The target is a bacterial PKD domain-containing protein.

Target sequence: MSFEIAGPSRIDAGGSFTWVAFAFGGSGAYQYRWEVTRHAGQQPTTGSERSLSLHVLETDGDLALRLTVTSDNQSRVQSFGVRNCIGGCN

Starting nanobody, numbered sequentially: QVQLVESGGGLVQAGGSLRLSCAASRRIPSGYFVAWFRQAPGKEREFVAKIFWAFGDTTYGDSVKGRFTISRDNAEYLVYLQMDSLKPEDTAVYYCAAKSVGRGVTSPEAYEYWGQGTQVTVSS

Predicted starting complex, target first:
């Protein structure tokens, strides 16, 4: 079982954005666990759908996403960094 | 935007251990991947290990699994590579690198920031 995360890795304007899991293999039935944080050590917020939608503001800073996909009692984990460029990046 | 400086390289006997450090010029942002690569003379740069900063998730190259450990400090400025059970094949210049966007990758071309490298020499 494997999967990919599709969605923006850089955000240039405030608004709502979506990240989607594309999973392959295993049983074909998948469970999803998203974790979102802005700071290491901060309690993440979570989601359980195939897609994750977030509203992002300039003041939110960079986002760190982690997705765990489980199928047939096997889990895979992938992390994804999102750079917040609302107001510009150097 | 981030400067990286490696330290801790040196000469060590086969079977020995060595700990490398990578110091960042600023607090590493939560979405960054930090990685170690190495380059032996006449060879291409090889992925060694990476860590995703926010969650601490780690990935290792096949040649170092079970022997090397990547970690980070609580102050968010330091990345370590603990190298145990060293072999002559581990002789290389070791580089610290970082990337700020997207998924974790093992390709050196995807990394934006690089240190100068530190030499590790493992004698038989």
């Amino acid at each position: 079982m494997s999967f990919e995360i599709a969605g923006p890795s850089r955000i240039d304007a405030g608004g709502s954005f979506t990240w989607v899991a594309f999973a392959f293999g295993g049983s074909g039935a998948y469970q999803y666990r998203w974790e979102v944080t802005r700071h290491a050590g901060q309690q993440p917020t979570t989601g359980s759908e195939r897609s994750l939608s977030l509203h992002v503001l300039e003041t939110d800073g960079d986002l760190a996403l982690r997705l765990t996909v489980t199928s047939d009692n096997q889990s895979r984990v992938q992390s994804f960094g999102v750079r917040n460029c609302i107001g510009g990046c150097n | 935007q981030v400067q990286l400086v490696e330290s801790g390289g040196g000469l060590v006997q086969a079977g020995g251990s060595l700990r490398l450090s990578c110091a960042a010029s600023r607090r590493i942002p939560s979405g960054y991947f930090v990685a170690w690569f190495r380059q032996a003379p006449g060879k291409e740069r090889e992925f060694v290990a990476k860590i995703f900063w926010a969650f601490g998730d780690t990935t290792y190259g096949d040649s170092v699994k079970g022997r090397f450990t990547i970690s980070r400090d609580n102050a968010e400025y330091l990345v370590y590579l603990q190298m145990d059970s060293l072999k002559p094949e581990d002789t290389a210049v070791y580089y610290c690198a970082a990337k700020s966007v997207g998924r974790g990758v093992t390709s050196p071309e995807a990394y934006e920031y690089w240190g100068q490298g530190t030499q590790v020499t493992v004698s038989s």

All structures and binding effects here are computational predictions, not experimental measurements.

## Step 1: G31N/V101S

G31N/V101S is predicted to boost binding and becomes the template. In CDR1, Gly31 only grazed the target, whereas Asn31 rests against target Asp62 and Gly81. In CDR3, Val101 lay against target Arg83, while the smaller, polar Ser101 meets target Ser9. The binder's Arg103 also gains contact with target Phe80. Either change could be responsible.

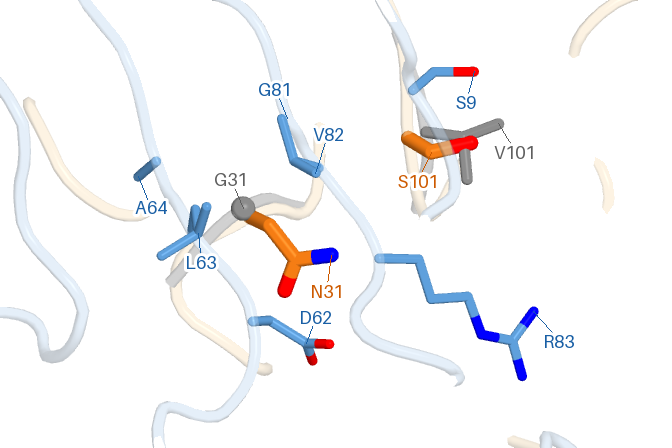
G31N/V101S near target Ser9, Asp62, Gly81 and Arg83, with old side chains gray, new ones orange and target residues blue. Here and below, any dashes link polar atoms that lie close in one sampled model; the text counts only contacts that most of the models share.

## Step 2: S30R/S101V

S30R/S101V scores far below the template, which stays. The binder's Ser30 sat against target Ala40, and its Ser101 against target Ser9. With both enlarged, the nanobody cannot be placed reliably, so any crowding is conjecture.

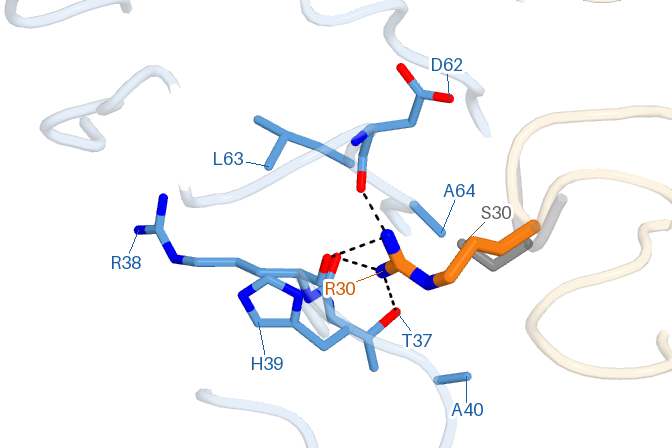
S30R beside target Arg38, His39 and Ala40.

## Step 3: G102L

G102L is predicted to diminish binding sharply and is dropped. Gly102 in CDR3 made a backbone-to-backbone hydrogen bond with target Gly81, and the variant has no dependable binding mode. Such a close approach of main chains probably needs glycine's small size or flexibility.

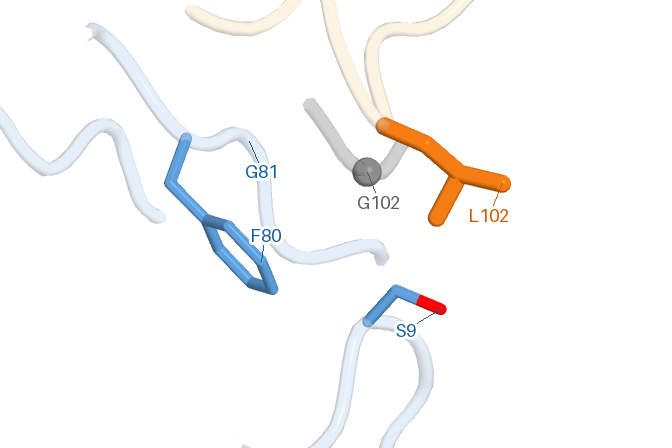
G102L beside target Ser9, Phe80 and Gly81.

## Step 4: S30Q/F55R

S30Q/F55R is a much poorer predicted binder and is set aside. Phe55 in CDR2 covered target Glu35, Thr37, Ala64, Leu65 and Arg66. Arginine there would replace a flat ring with positive charge near target Arg66, while Gln30 adds bulk near target Ala40. The variant's placement is too uncertain to tell which matters.

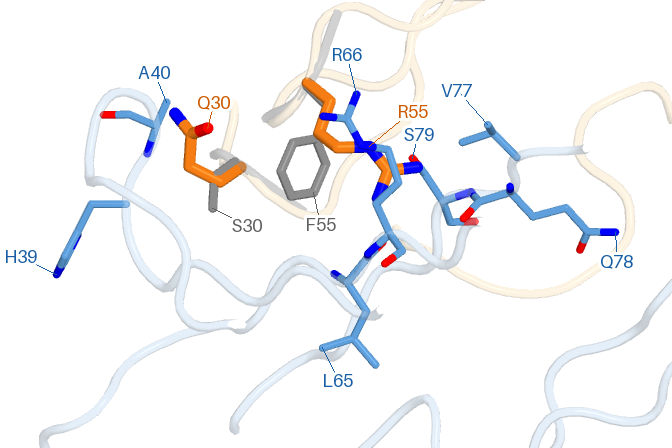
S30Q/F55R laid onto the template's pose, near target Ala40, Leu65 and Arg66.

## Step 5: F52T/A54E

With F52T/A54E, predicted binding falls steeply, so the template holds. Phe52 in CDR2 lay across target Ala64, Ser79, Phe80 and Gly81, and neighboring Ala54 skimmed target Thr37, Ala40 and Ala64. No trustworthy complex emerges. Threonine may cover too little surface, or glutamate may bring charge into a cramped spot.

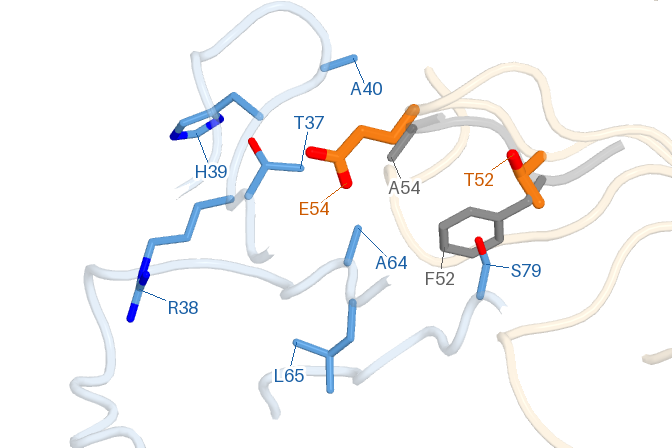
F52T/A54E superimposed on the template's pose, near target Thr37, Ala64 and Ser79.

## Step 6: N31G/F52W

N31G/F52W scores well below the template and is discarded, its docking unresolved. Gly31 gives up the side chain that met target Asp62 and Gly81. Trp52 stays aromatic, but its larger ring may not fit where Phe52 met target Ala64 and Gly81.

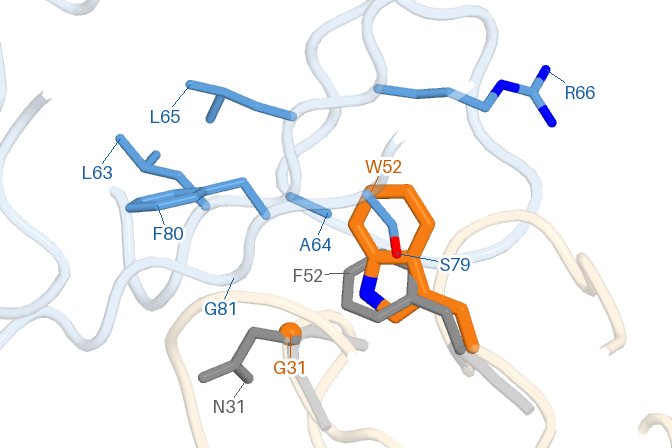
N31G/F52W near target Ala64, Ser79, Phe80 and Gly81.

## Step 7: F52N/D57E

F52N/D57E is predicted to diminish binding greatly and is not kept. Asp57 in CDR2 formed a salt bridge with target Arg66 and a hydrogen bond with target Ser79. Glutamate keeps the charge but reaches farther, and Asn52 removes the aromatic ring. Either could explain why no credible arrangement is found.

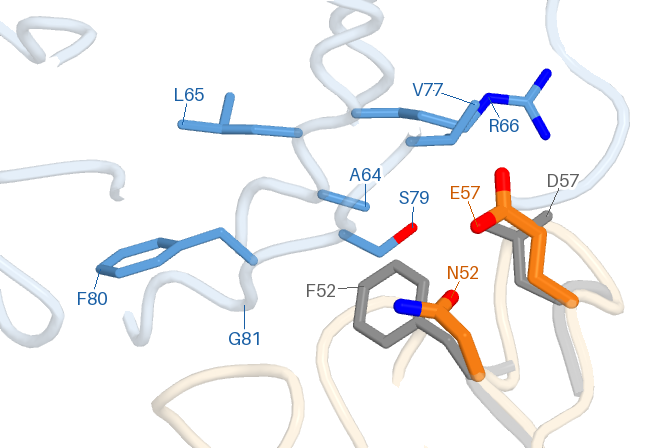
F52N/D57E laid onto the template's pose, near target Ala64, Arg66 and Ser79.

## Step 8: V34M/S101D

V34M/S101D is a better predicted binder and takes over as the template. Position 34 in CDR1 makes no consistent target contact with either side chain. Asp101 touches target Ser9 as serine did, and the binder's Arg103 loses its contact with target Phe80. These contacts do not explain the gain.

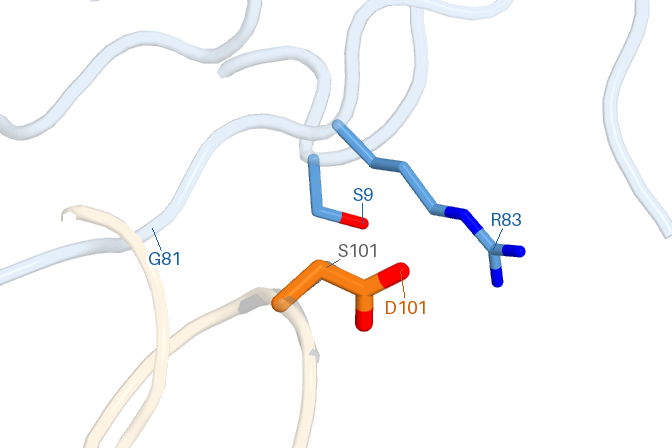
S101D beside target Ser9, Gly81 and Arg83.

## Step 9: N31G

N31G alone scores above the template and is carried forward. Asn31 pressed against target Asp62, Gly81 and Val82, whereas glycine just brushes target Leu63, Ala64 and Gly81. Meanwhile the binder's Ser100 gains a hydrogen bond to target Arg83. Removing the side chain may let the loops settle better, so more contact is not always preferable. In hindsight, this points toward V101S in step 1 and F52W in step 6, although the backgrounds differ.

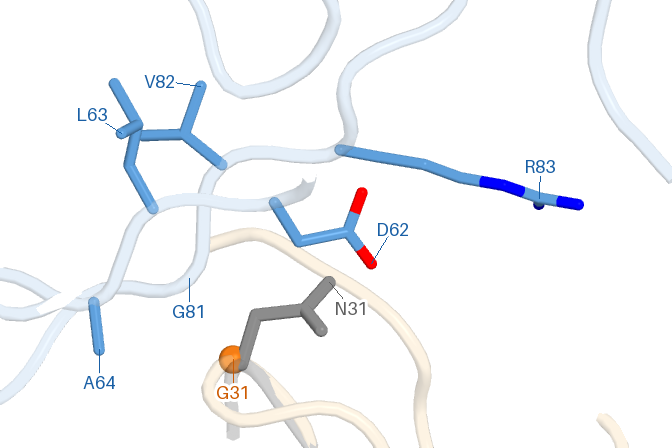
N31G near target Asp62, Gly81 and Val82.

## Step 10: S30G/G102K

S30G/G102K is a far poorer predicted binder, leaving the template unchanged. Gly30 lacks the hydroxyl with which Ser30 bonded to the backbone of target Arg38. Lys102 adds a long side chain where the binder's backbone paired with target Gly81. As with Leu102, the complex is not modelled convincingly.

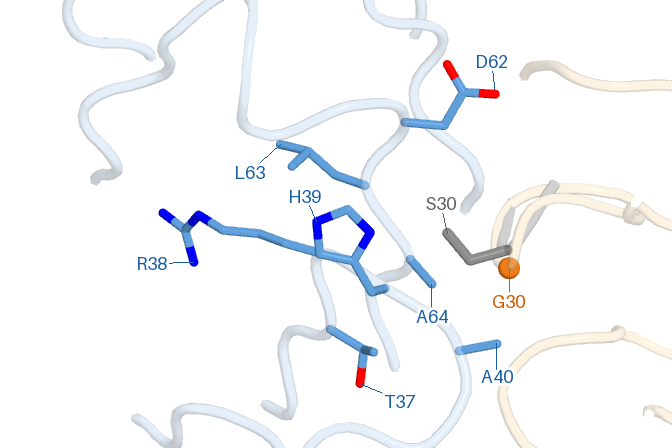
S30G beside target Arg38, His39 and Asp62.

## Step 11: F55V/S100K

Predicted binding drops heavily with F55V/S100K, and the pair is rejected. Valine is hydrophobic but probably too short to span Phe55's patch, which here includes target Pro44. Lys100 would put positive charge near target Arg83, Ser100's hydrogen-bond partner. No reliable placement is available to check either idea.

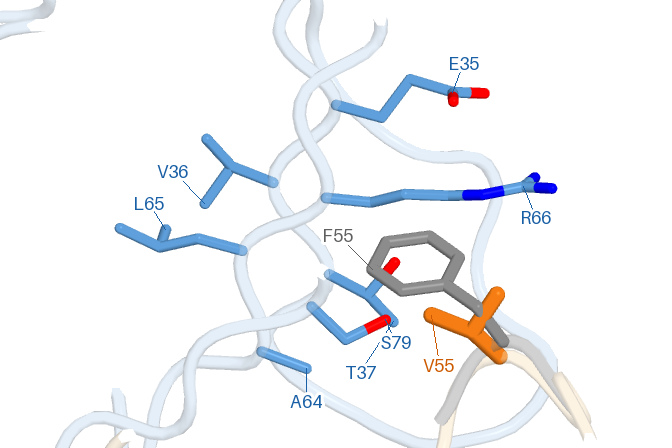
F55V near target Glu35, Thr37, Ala64 and Arg66.

## Step 12: F55V/D101A

F55V/D101A also scores far below the template and is dropped, again with uncertain docking. In this template, Asp101 touches target Ser9 and Arg83 and forms a salt bridge with target Arg10, which alanine cannot make. F55V recurs from the previous step, casting suspicion on the lost ring without isolating it.

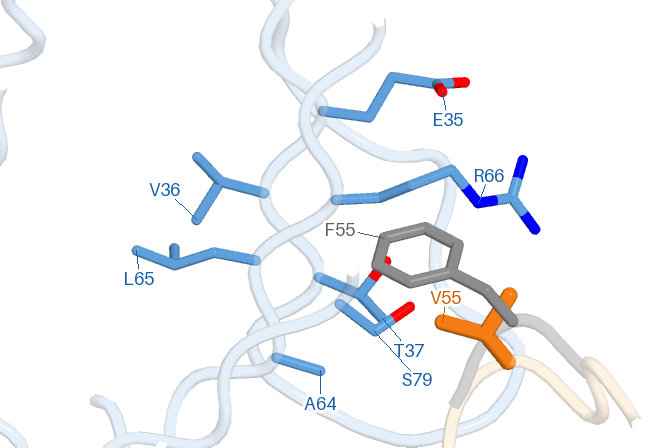
F55V near target Thr37, Leu65 and Arg66.

## Step 13: D101S/V105A

D101S/V105A is predicted to boost binding and becomes the template. Ser101 keeps the contact with target Ser9 but gives up those with target Arg10 and Arg83, and the binder's Ser100 loses its hydrogen bond to target Arg83. Position 105 in CDR3 has no lasting target contact before or after. The contacts leave the gain unexplained, but suggest that the salt bridge is dispensable.

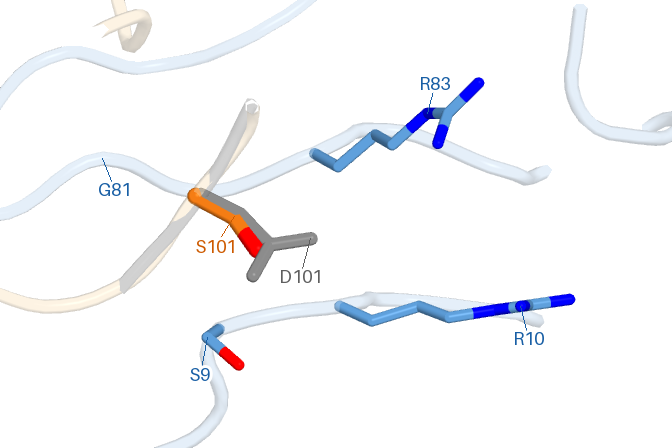
D101S beside target Ser9, Arg10 and Arg83.

## Step 14: F33G/G102F

F33G/G102F is predicted to diminish binding severely, so the template remains. It removes the CDR1 ring that leaned on target Ser79 and adds a ring at the backbone contact with target Gly81. The resulting complex is indeterminate, consistent with position 102 having little room, though losing Phe33 may contribute.

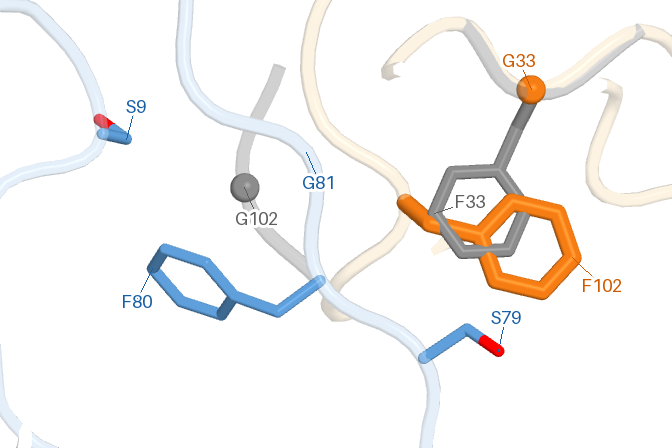
F33G/G102F overlaid on the template's pose, near target Ser79, Phe80 and Gly81.

## Step 15: G31E/S100R

G31E/S100R scores far below the template and is discarded. Gly31 lightly touched target Leu63, Ala64 and Gly81, and Ser100 grazed target Arg83. Glu31 could be repelled by target Asp62, and Arg100 by target Arg83, but the variant has no well-defined position to confirm this.

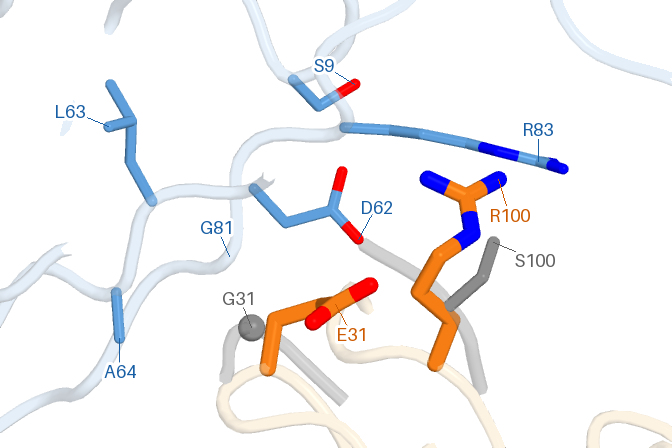
G31E/S100R near target Asp62, Gly81 and Arg83.

## Step 16: F33L/S100L

F33L/S100L is a much poorer predicted binder and is not adopted. Leu33 scarcely reaches target Ser79, where Phe33 rested. Leu100 lies against target Gly81 instead of grazing target Arg83, and the binder's Ser101 now hydrogen-bonds to target Ser79. However, the binder's Phe52 loses target Phe80 and Gly81, and its Pro29 loses target Asp62. The new contacts apparently cannot repay those losses.

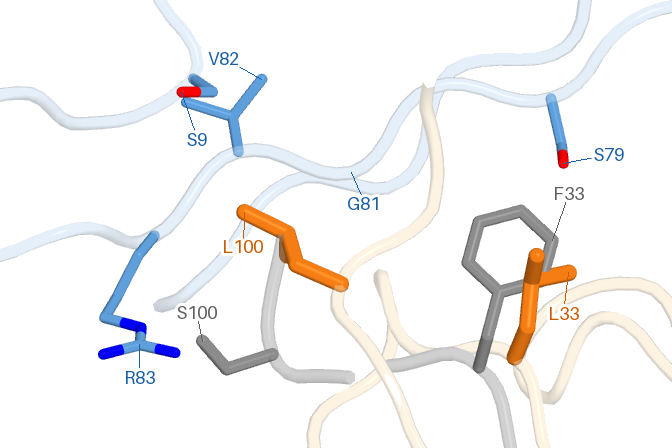
F33L/S100L near target Ser79, Gly81 and Arg83.

## Step 17: S30R/S101V

S30R/S101V, repeated on the current template, scores far below it and is dropped. Ser30 hydrogen-bonded to the backbone of target Arg38 and Asp62, whereas Arg30 bonds to target Thr37 and lies along target His39. Val101 still meets target Ser9. The binder's Pro29 parts from target Asp62, and its Phe55 from target Pro44, suggesting that the added bulk shifts the loops.

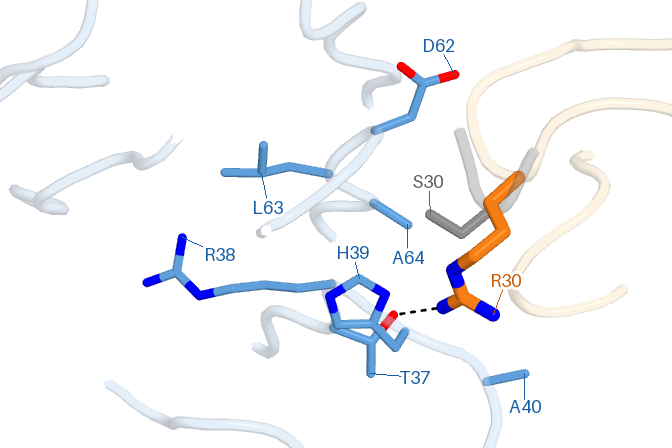
S30R beside target Thr37, Arg38, His39 and Asp62.

## Step 18: F52K/Y113H

F52K/Y113H is predicted to diminish binding markedly and is set aside, with no dependable complex. Tyr113 in CDR3 had no stable target contact, so the likelier cause is Lys52, which swaps the ring over target Ala64, Ser79, Phe80 and Gly81 for a flexible, charged chain.

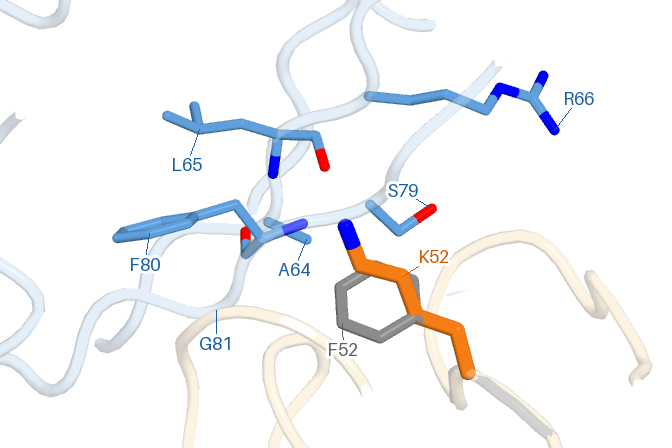
F52K laid onto the template's pose, near target Ala64, Ser79, Phe80 and Gly81.

## What the predictions favor

The best design is the template from step 13, carrying V34M/V101S/V105A relative to the start. It is a far better predicted binder than the starting nanobody, and its interface is modelled with confidence.

Final sequence: QVQLVESGGGLVQAGGSLRLSCAASRRIPSGYFMAWFRQAPGKEREFVAKIFWAFGDTTYGDSVKGRFTISRDNAEYLVYLQMDSLKPEDTAVYYCAAKSSGRGATSPEAYEYWGQGTQVTVSS

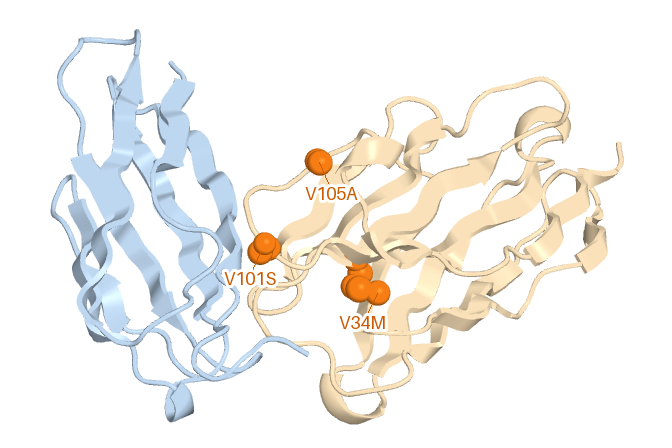
The final complex, with the target pale blue, the binder pale orange and side chains that differ from the start as orange spheres.

The predictions favor phenylalanine at binder positions 33, 52 and 55, covering the target strands around Thr37, Ala64 to Arg66 and Ser79 to Gly81. Beside these rings, the binder's Asp57 supplies a short acidic partner for target Arg66 and Ser79. Support for these residues comes from contacts and paired changes, so their individual contributions remain uncertain.

Elsewhere the predictions favor small binder residues: Gly102 for backbone pairing with target Gly81, glycine at 31, and Ser30 to hydrogen-bond with the target backbone at Arg38 and Asp62, where Pro29 also rests. Position 101, facing target Ser9, accepts serine or aspartate. Met34 and Ala105 accompany gains without steady target contact, and neither is tested alone.

The predictions argue against replacing the three rings, adding a side chain at 102, or placing bulky or charged residues at 30, 31 and 100.